# Side-chain swaps in a minibinder for a Burkholderia HNH endonuclease

Our target is an HNH endonuclease from Burkholderia, possibly a single domain of it: MREIRLTNGDIALVDDHDFESLSKYTWQLSQKGYARRQWTEKNTGKKMQIFMHRQILGLTPSDGIFTDHIDGNRLNNQRSNIRTCTLTENNRNRRVGKNSSTGLKGVFRRTRAKGDRFIASITFNNRIIYLGTFDTPEDAHKSYCAAAKRLYGEFASSGE

We start from this minibinder: MREVERLLRRLLRAAYPEDRGEAMEILLNIHDLMEEYGPRRVYEAMLRYYRRHGAERPARNTEENLKML

A model of the two together, with the target as the first chain:
């Protein structure tokens, strides 16, 4: 583990083998508490930025991949603490997704003037797959469970 | 499918972990469009947008979803 000091005095943690390449730059604390650097692209004059954890993971600004700091420390950029994730990935909830308003995994309530509708969606191989929209949360969940069984095998369906 | 493009522009900007709530709402709005227009048309619009903006991994993911229809 090595330490990289930000311009505001805060400390970012990095792996030893990442230290040399990262130390070539000056790093700042972002408004949201991440280590980041900025530059002006010489061909376009556009202001660019990259976050330290995204540079470590080799991600570009436009790839649409989210990242997560496992211990919640946004300045702990050791590779054991940073990972890529998709929008709907929820490895912290074995039974029901935390972002579900229905209490049913893969089922999302959509309020309409004519009444509620329920979207079924599943994440597989870091892809978000639309399964359909239904009149009841139970029908949406049935669709989710069928898709989970088909995509993950019989053992994946236990998350209802 | 200008509405798809507006949603995807916002989604690609949602790179911070705390942006997950906004990104989830964008995803649900895209799925509302899939209900209205069918998933094939929406995925095709998404794929054109991702390719135009050099978003290679989301483009490949969208291609795989199209294959599953």
């Amino acid at each position: 583990m090595r330490e990289i000091r930000l311009t505001n005095g805060d400390i970012a943690l990095v792996d030893d083998h990442d230290f040399e390449s990262l130390s070539k730059y000056t790093w700042q604390l972002s408004q949201k508490g991440y280590a980041r650097r900025q530059w002006t692209e010489k061909n376009t004059g556009k202001k660019m930025q990259i976050f330290m954890h995204r540079q470590i993971l080799g991600l570009t600004p436009s790839d649409g991949i989210f990242t997560d700091h496992i211990d919640g420390n946004r300045l702990n950029n050791q590779r054991s603490n940073i990972r890529t994730c998709t929008l709907t990935e929820n490895n912290r909830n074995r039974r029901v997704g935390k972002n579900s308003s229905t209490g049913l995994k893969g089922v999302f309530r959509r309020t309409r003037a004519k009444g509620d509708r329920f979207i079924a969606s599943i994440t597989f191989n870091n892809r978000i797959i639309y399964l359909g929209t239904f009149d009841t949360p139970e029908d949406a969940h049935k669709s989710y469970c069928a898709a989970a069984k088909r995509l993950y095998g019989e053992f994946a369906s236990s998350g209802e | 499918m200008r509405e798809v493009e507006r949603l995807l522009r916002r989604l690609l900007r949602a790179a911070y972990p705390e942006d997950r709530g906004e990104a989830m709402e964008i995803l649900l709005n895209i799925h509302d469009l899939m209900e209205e227009y069918g998933p094939r048309r929406v995925y095709e619009a998404m794929l054109r947008y991702y390719r135009r903006h050099g978003a290679e991994r989301p483009a490949r993911n969208t291609e795989e979803n199209l294959k599953m229809l």

All the structures and binding effects here are computed, and it would take experiments to confirm them.

1. Our first candidate combines G54N and M68I, and the pair is predicted to be neutral. The binder's Gly54, in a loop, only grazes the target's Ser62, and asparagine finds no lasting partner there. In helix 4, isoleucine rests against the target's Ile129 just as methionine does, trading one hydrophobic side chain for another. The parent sequence, our best so far, stays as it is.

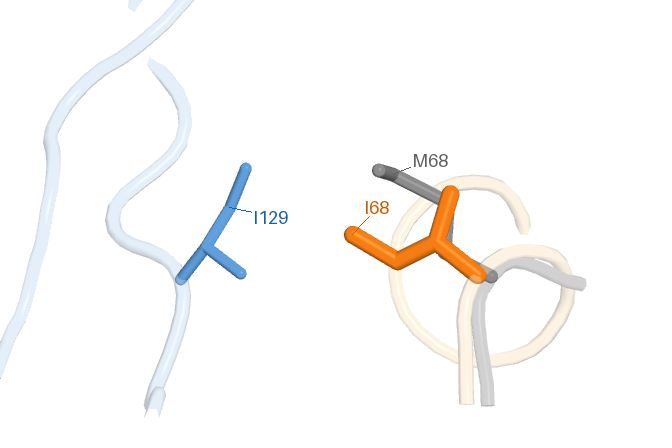
M68I beside target Ile129, with the old binder overlaid on the new pose; in the close-ups, old side chains are gray, new ones orange and target residues blue. Each close-up shows one of several predicted models, with close polar atoms joined by dashes; the text follows the consensus of the predictions, so the two can differ.

2. Next comes E18Q, for which the prediction is neutral. In the parent, loop residue Glu18 lies against the target's Lys32 and Tyr34 and forms a salt bridge with the lysine. Uncharged glutamine instead hydrogen-bonds to the target's Arg54 and Ile65 backbone, and touches Phe66. The new contacts may roughly repay the lost ones, and we keep the parent.

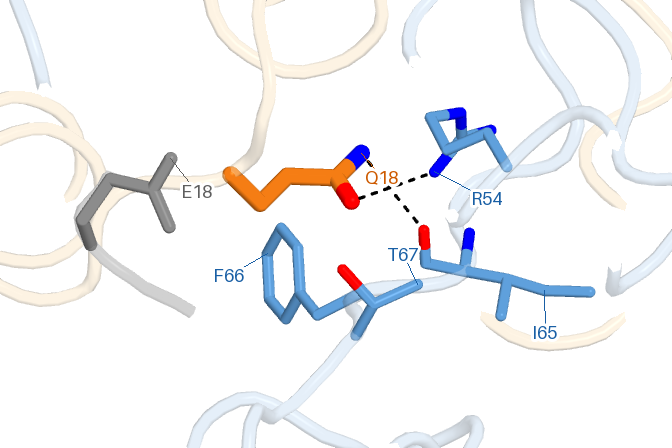
E18Q with target Arg54, Ile65, Phe66 and Thr67, the old binder overlaid on the new pose.

3. D32E is predicted to be deleterious. The binder's Asp32, in helix 2, forms salt bridges with the target's Arg110 and Arg112, and glutamate keeps both, so the local contacts don't explain the setback. Perhaps the longer side chain pays more to hold the same arrangement. We stay with aspartate.

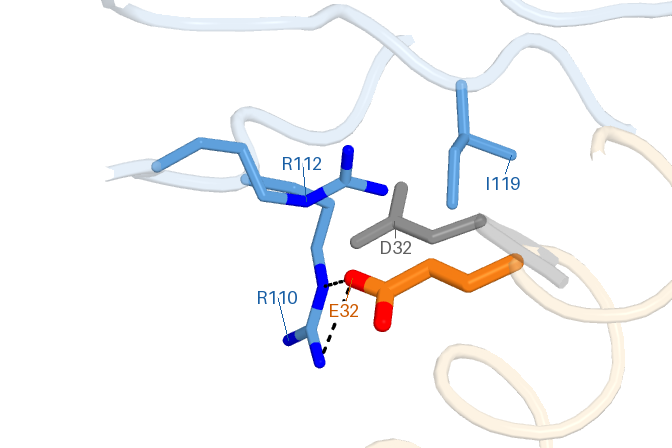
D32E with target Arg110, Arg112 and Ile119.

4. Together, D19W and G54I are predicted to be strongly deleterious. In the parent, Asp19 pairs with the target's Lys32, while Gly54 hardly reaches the target. The candidate has no reliable bound structure, so we can't inspect its contacts. Losing the charge pair could matter, as could putting a branched residue in a glycine loop, but we can't separate the two. Neither swap is kept.

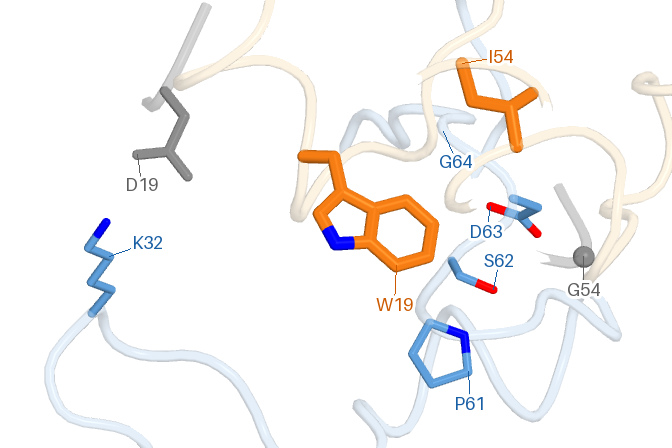
D19W and G54I overlaid on the earlier pose, with target Lys32 and the stretch from Pro61 to Gly64.

5. For A55I alone, the predicted effect is strongly deleterious. Ala55 sits in a binder loop and just brushes the target's Ser62, and with isoleucine the placement of the binder becomes uncertain. So faint a contact can't explain the result. The loop may have little room for a branched side chain, and alanine stays.

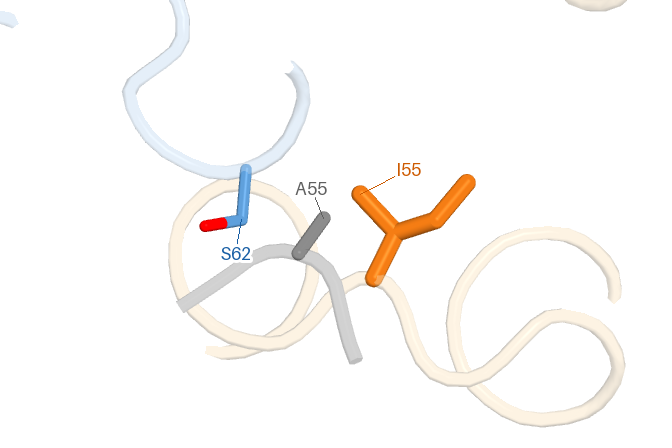
A55I next to target Ser62.

6. Now we pair L12M with Y43F, a combination predicted to be strongly deleterious. Leu12, in helix 1, skims the target's loop around Pro61. Tyr43, in helix 3, hydrogen-bonds to the backbone of the target's Tyr130, and phenylalanine lacks the hydroxyl for that bond. That is a plausible cause, but we have no dependable complex to examine, and methionine may share the blame. Both swaps are dropped.

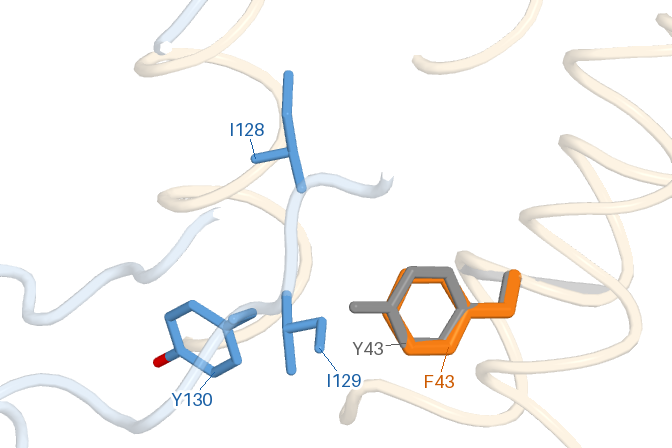
Y43F overlaid on the earlier pose, with target Ile128, Ile129 and Tyr130.

7. E18H is predicted to be neutral. Histidine still touches the target's Lys32, but gives up glutamate's salt bridge to it and the contact with Tyr34. The neighbouring Asp19 loses its bridge to that lysine too. We can infer that, in this parent, charge pairing with Lys32 contributes little. The parent is unchanged.

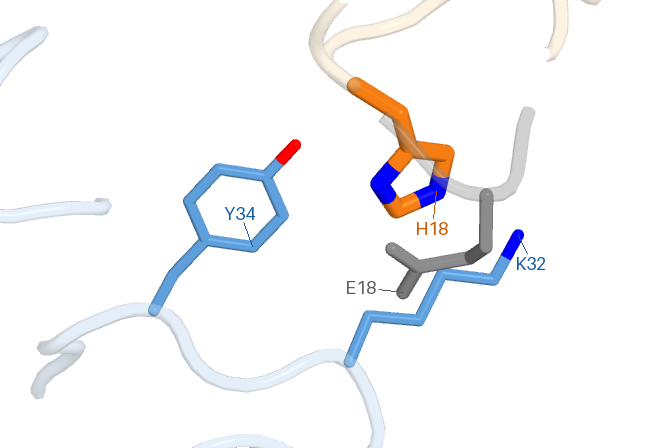
E18H with target Lys32 and Tyr34, the old binder overlaid on the new pose.

8. With R20M and E35Q, the prediction is strongly deleterious. Both swaps remove a charge from helix 2: in the parent, Arg20 bridges to the target's Asp68, and Glu35 to its Arg112 and Arg117. Neither replacement can form a salt bridge, and no trustworthy binding mode emerges. Lost charge pairing is a reasonable guess, though we can't assign it to one site. We keep the parent.

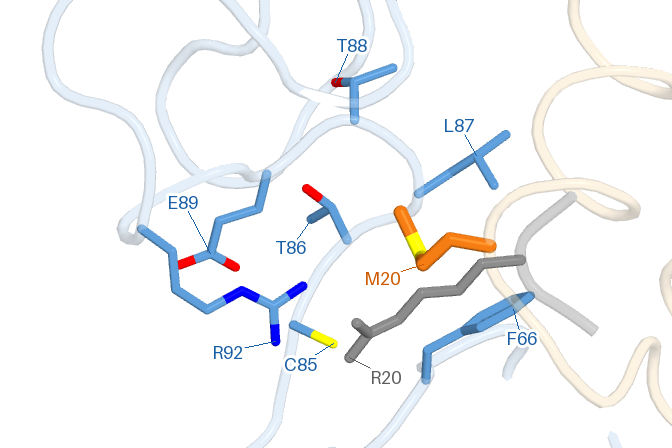
R20M overlaid on the earlier pose, with target Phe66, Cys85 through Glu89, and Arg92.

9. The candidate carrying A23L and E35L is predicted to be strongly deleterious. Ala23, in helix 2, nestles against the target's Phe66 and Leu87, where leucine might be too large. At position 35, leucine offers only hydrocarbon to the target's Arg112 and Arg117. The complex is too uncertain to check either idea, and we carry neither swap forward.

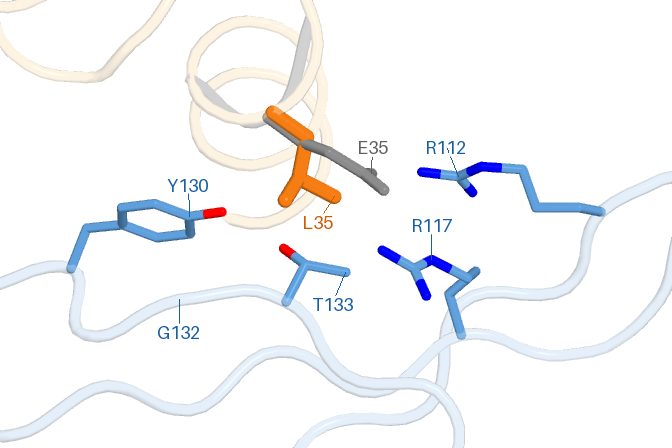
E35L overlaid on the earlier pose, with target Arg112, Arg117, Tyr130, Gly132 and Thr133.

10. D32L is predicted to have a strongly deleterious effect. Leucine branches much as aspartate does, but can't pair with the target's Arg110 and Arg112, and the binder no longer settles into a clear position. Because this swap comes alone, we can pin the loss on this site, probably on placing a nonpolar group where those arginines had an acid. Asp32 remains.

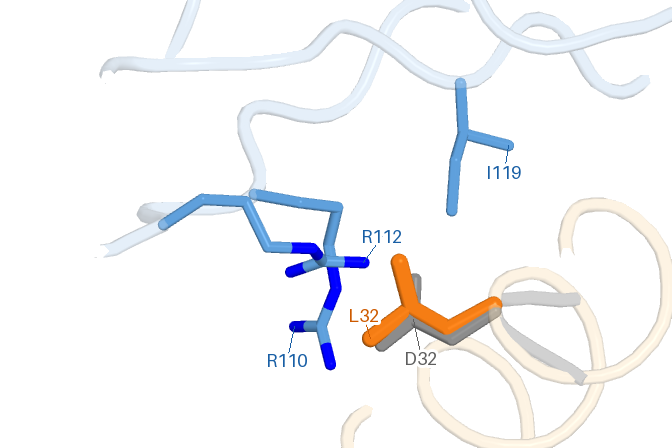
D32L overlaid on the earlier pose, with target Arg110, Arg112 and Ile119.

11. At the same position, D32W is predicted to be deleterious. Tryptophan loses both salt bridges but spreads across the target's Arg109, Arg110, Arg117, Phe118 and Ile119. Nearby, the binder's Asn29 loses its hydrogen bond to Arg110, and its His31 leaves Ile119. The broad ring may recover some of what leucine forfeits, but aspartate still leads all three alternatives, so we keep it.

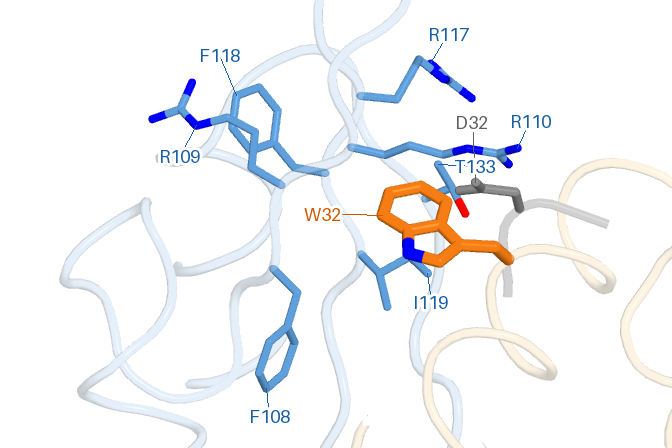
D32W with target Phe108, Arg109, Arg110, Arg117, Phe118, Ile119 and Thr133.

12. We combine E18D with R20N, and the predicted result is neutral. The shorter Asp18 stays against the target's Tyr34 but loses Lys32. Asn20 gives up the bridge to the target's Asp68 and only just reaches Asn90. Elsewhere, the binder's Arg57 gains a bridge to the target's Asp63, which may compensate. Arg20 thus seems replaceable here, casting more suspicion on E35Q in candidate 8, though methionine is not cleared. The parent stands.

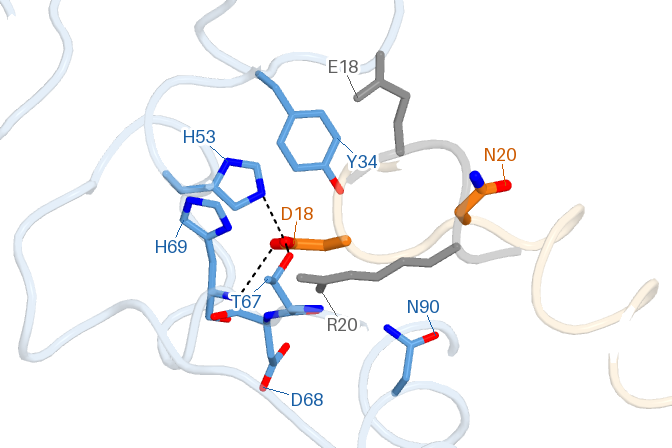
E18D and R20N with target Tyr34, His53, Thr67, Asp68, His69 and Asn90, the old binder overlaid on the new pose.

13. E64Q is predicted to be neutral. In helix 4, Glu64 lies along the target's Arg127 without forming a salt bridge, and glutamine does the same. An acid near an arginine isn't necessarily using its charge, and here shape seems to be enough. We retain the parent.

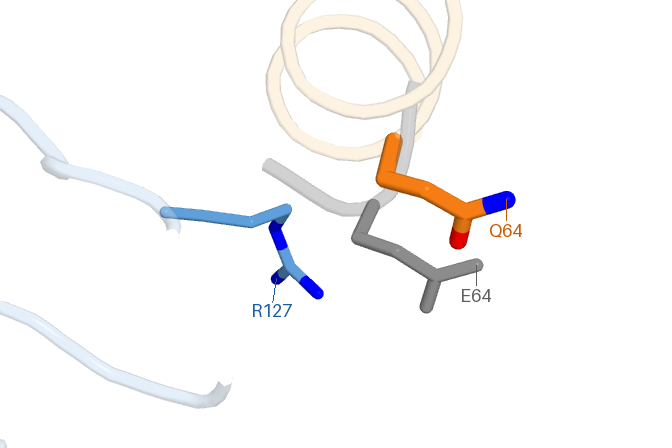
E64Q beside target Arg127.

14. The swap H31F is predicted to be beneficial. His31, in helix 2, sits against Ile119 and Tyr130 on the target's strands. Phenylalanine keeps those contacts and also reaches Ile128. This is a largely hydrophobic patch, so a slightly larger ring with no polar nitrogens to bury probably suits it better. This candidate becomes the parent sequence.

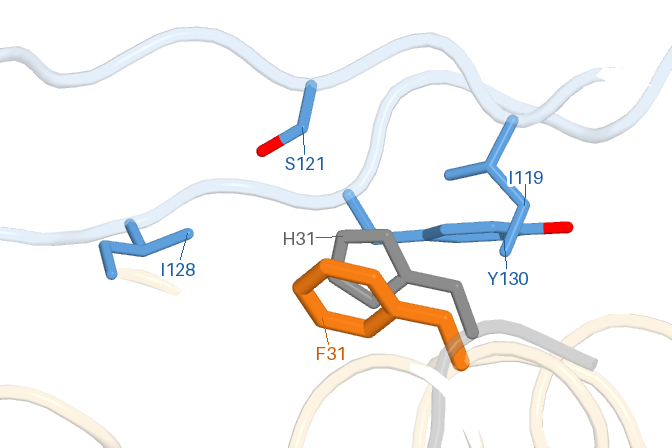
H31F with target Ile119, Ser121, Ile128 and Tyr130.

15. To that parent we add P17Y and N29D, and the pair is predicted to be strongly beneficial. Pro17, at the end of helix 1, lies against the target's His53 and Arg54 in this parent. Tyr17 instead leans on the target's Gln49 and hydrogen-bonds through its backbone to Lys32, while the binder's Ala15 and Tyr16 gain contacts of their own. In helix 2, Asp29 turns asparagine's hydrogen bond with the target's Arg110 into a salt bridge. Better seating of helix 1 and better charge matching could both contribute, but neither swap is tested alone. Both enter the parent sequence.

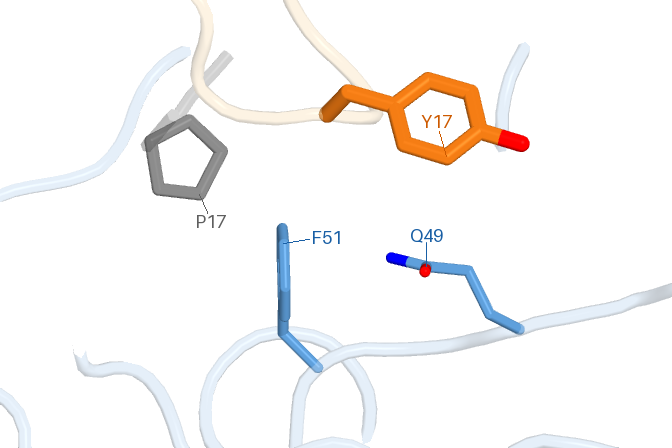
P17Y with target Gln49 and Phe51, the old binder overlaid on the new pose.

16. E18V with E35L is predicted to be strongly deleterious. In the current parent, Glu18 has a different setting: it bridges to the target's Arg54 and hydrogen-bonds to His53 and Thr67. Valine makes none of these bonds and simply rests against Lys32 and Tyr34. Leu35 still touches the target's Arg117 and Thr133, but the bridges to Arg112 and Arg117 are gone. Either loss could matter, and the earlier tolerance at position 18 may not hold in this new setting. We keep the parent.

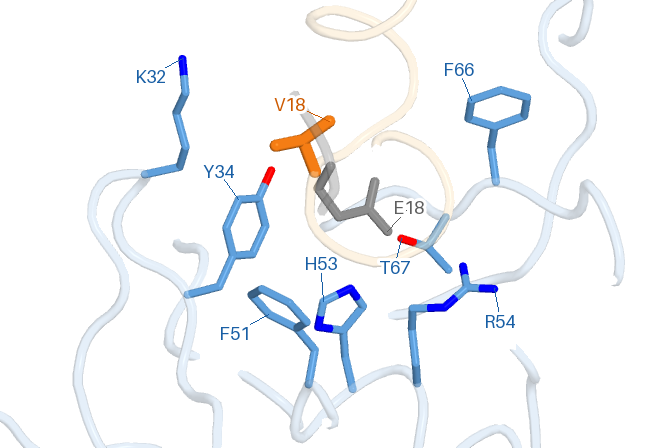
E18V with target Lys32, Tyr34, Phe51, His53, Arg54, Phe66 and Thr67.

Our best design overall is candidate 15, which carries P17Y, N29D and H31F and is predicted to be a large improvement on the start: MREVERLLRRLLRAAYYEDRGEAMEILLDIFDLMEEYGPRRVYEAMLRYYRRHGAERPARNTEENLKML

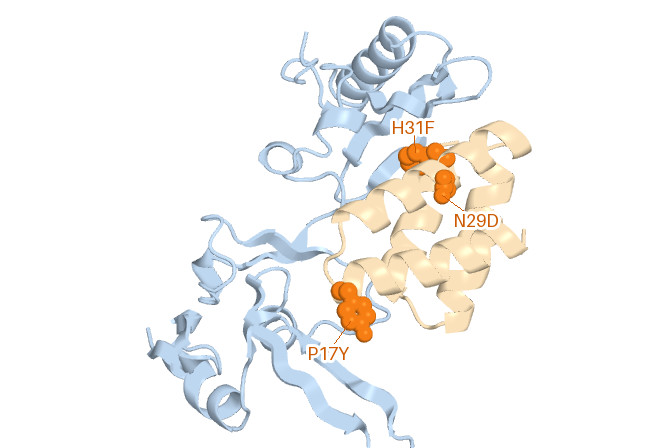
The final complex, with the target pale blue, the binder pale orange and the side chains that differ from the start as orange spheres.

So what does this target want? The predictions favor acids along helix 2, at binder positions 25, 29, 32 and 35, facing the target's Arg110, Arg112 and Arg117. The evidence is clearest at 32, where aspartate does better than even glutamate. Every candidate that loses Glu35 fares much worse, though always with another swap present.

Beside those acids, the predictions favor nonpolar side chains. The binder's Phe31 covers the target's Ile119, Ile128 and Tyr130, and is the only improvement we can credit to a single swap. The binder's Ala23, Met24, Leu27 and Leu28 extend that surface over the target's Phe66, Leu87 and Phe108. Around the end of helix 1, the best model has Tyr17, introduced together with Asp29, and a Glu18 that bonds to the target's His53, Arg54 and Thr67. Helix 4 seems more forgiving, accepting glutamine at 64 and, alongside G54N, isoleucine at 68.

Finally, the predictions argue against hydrophobic replacements for the acids facing the arginines, and against isoleucine in place of Ala55. On weaker evidence from paired swaps, they also favor keeping positions 23 and 54 small, retaining Asp19, and preserving the Tyr43 hydroxyl that reaches the target's backbone.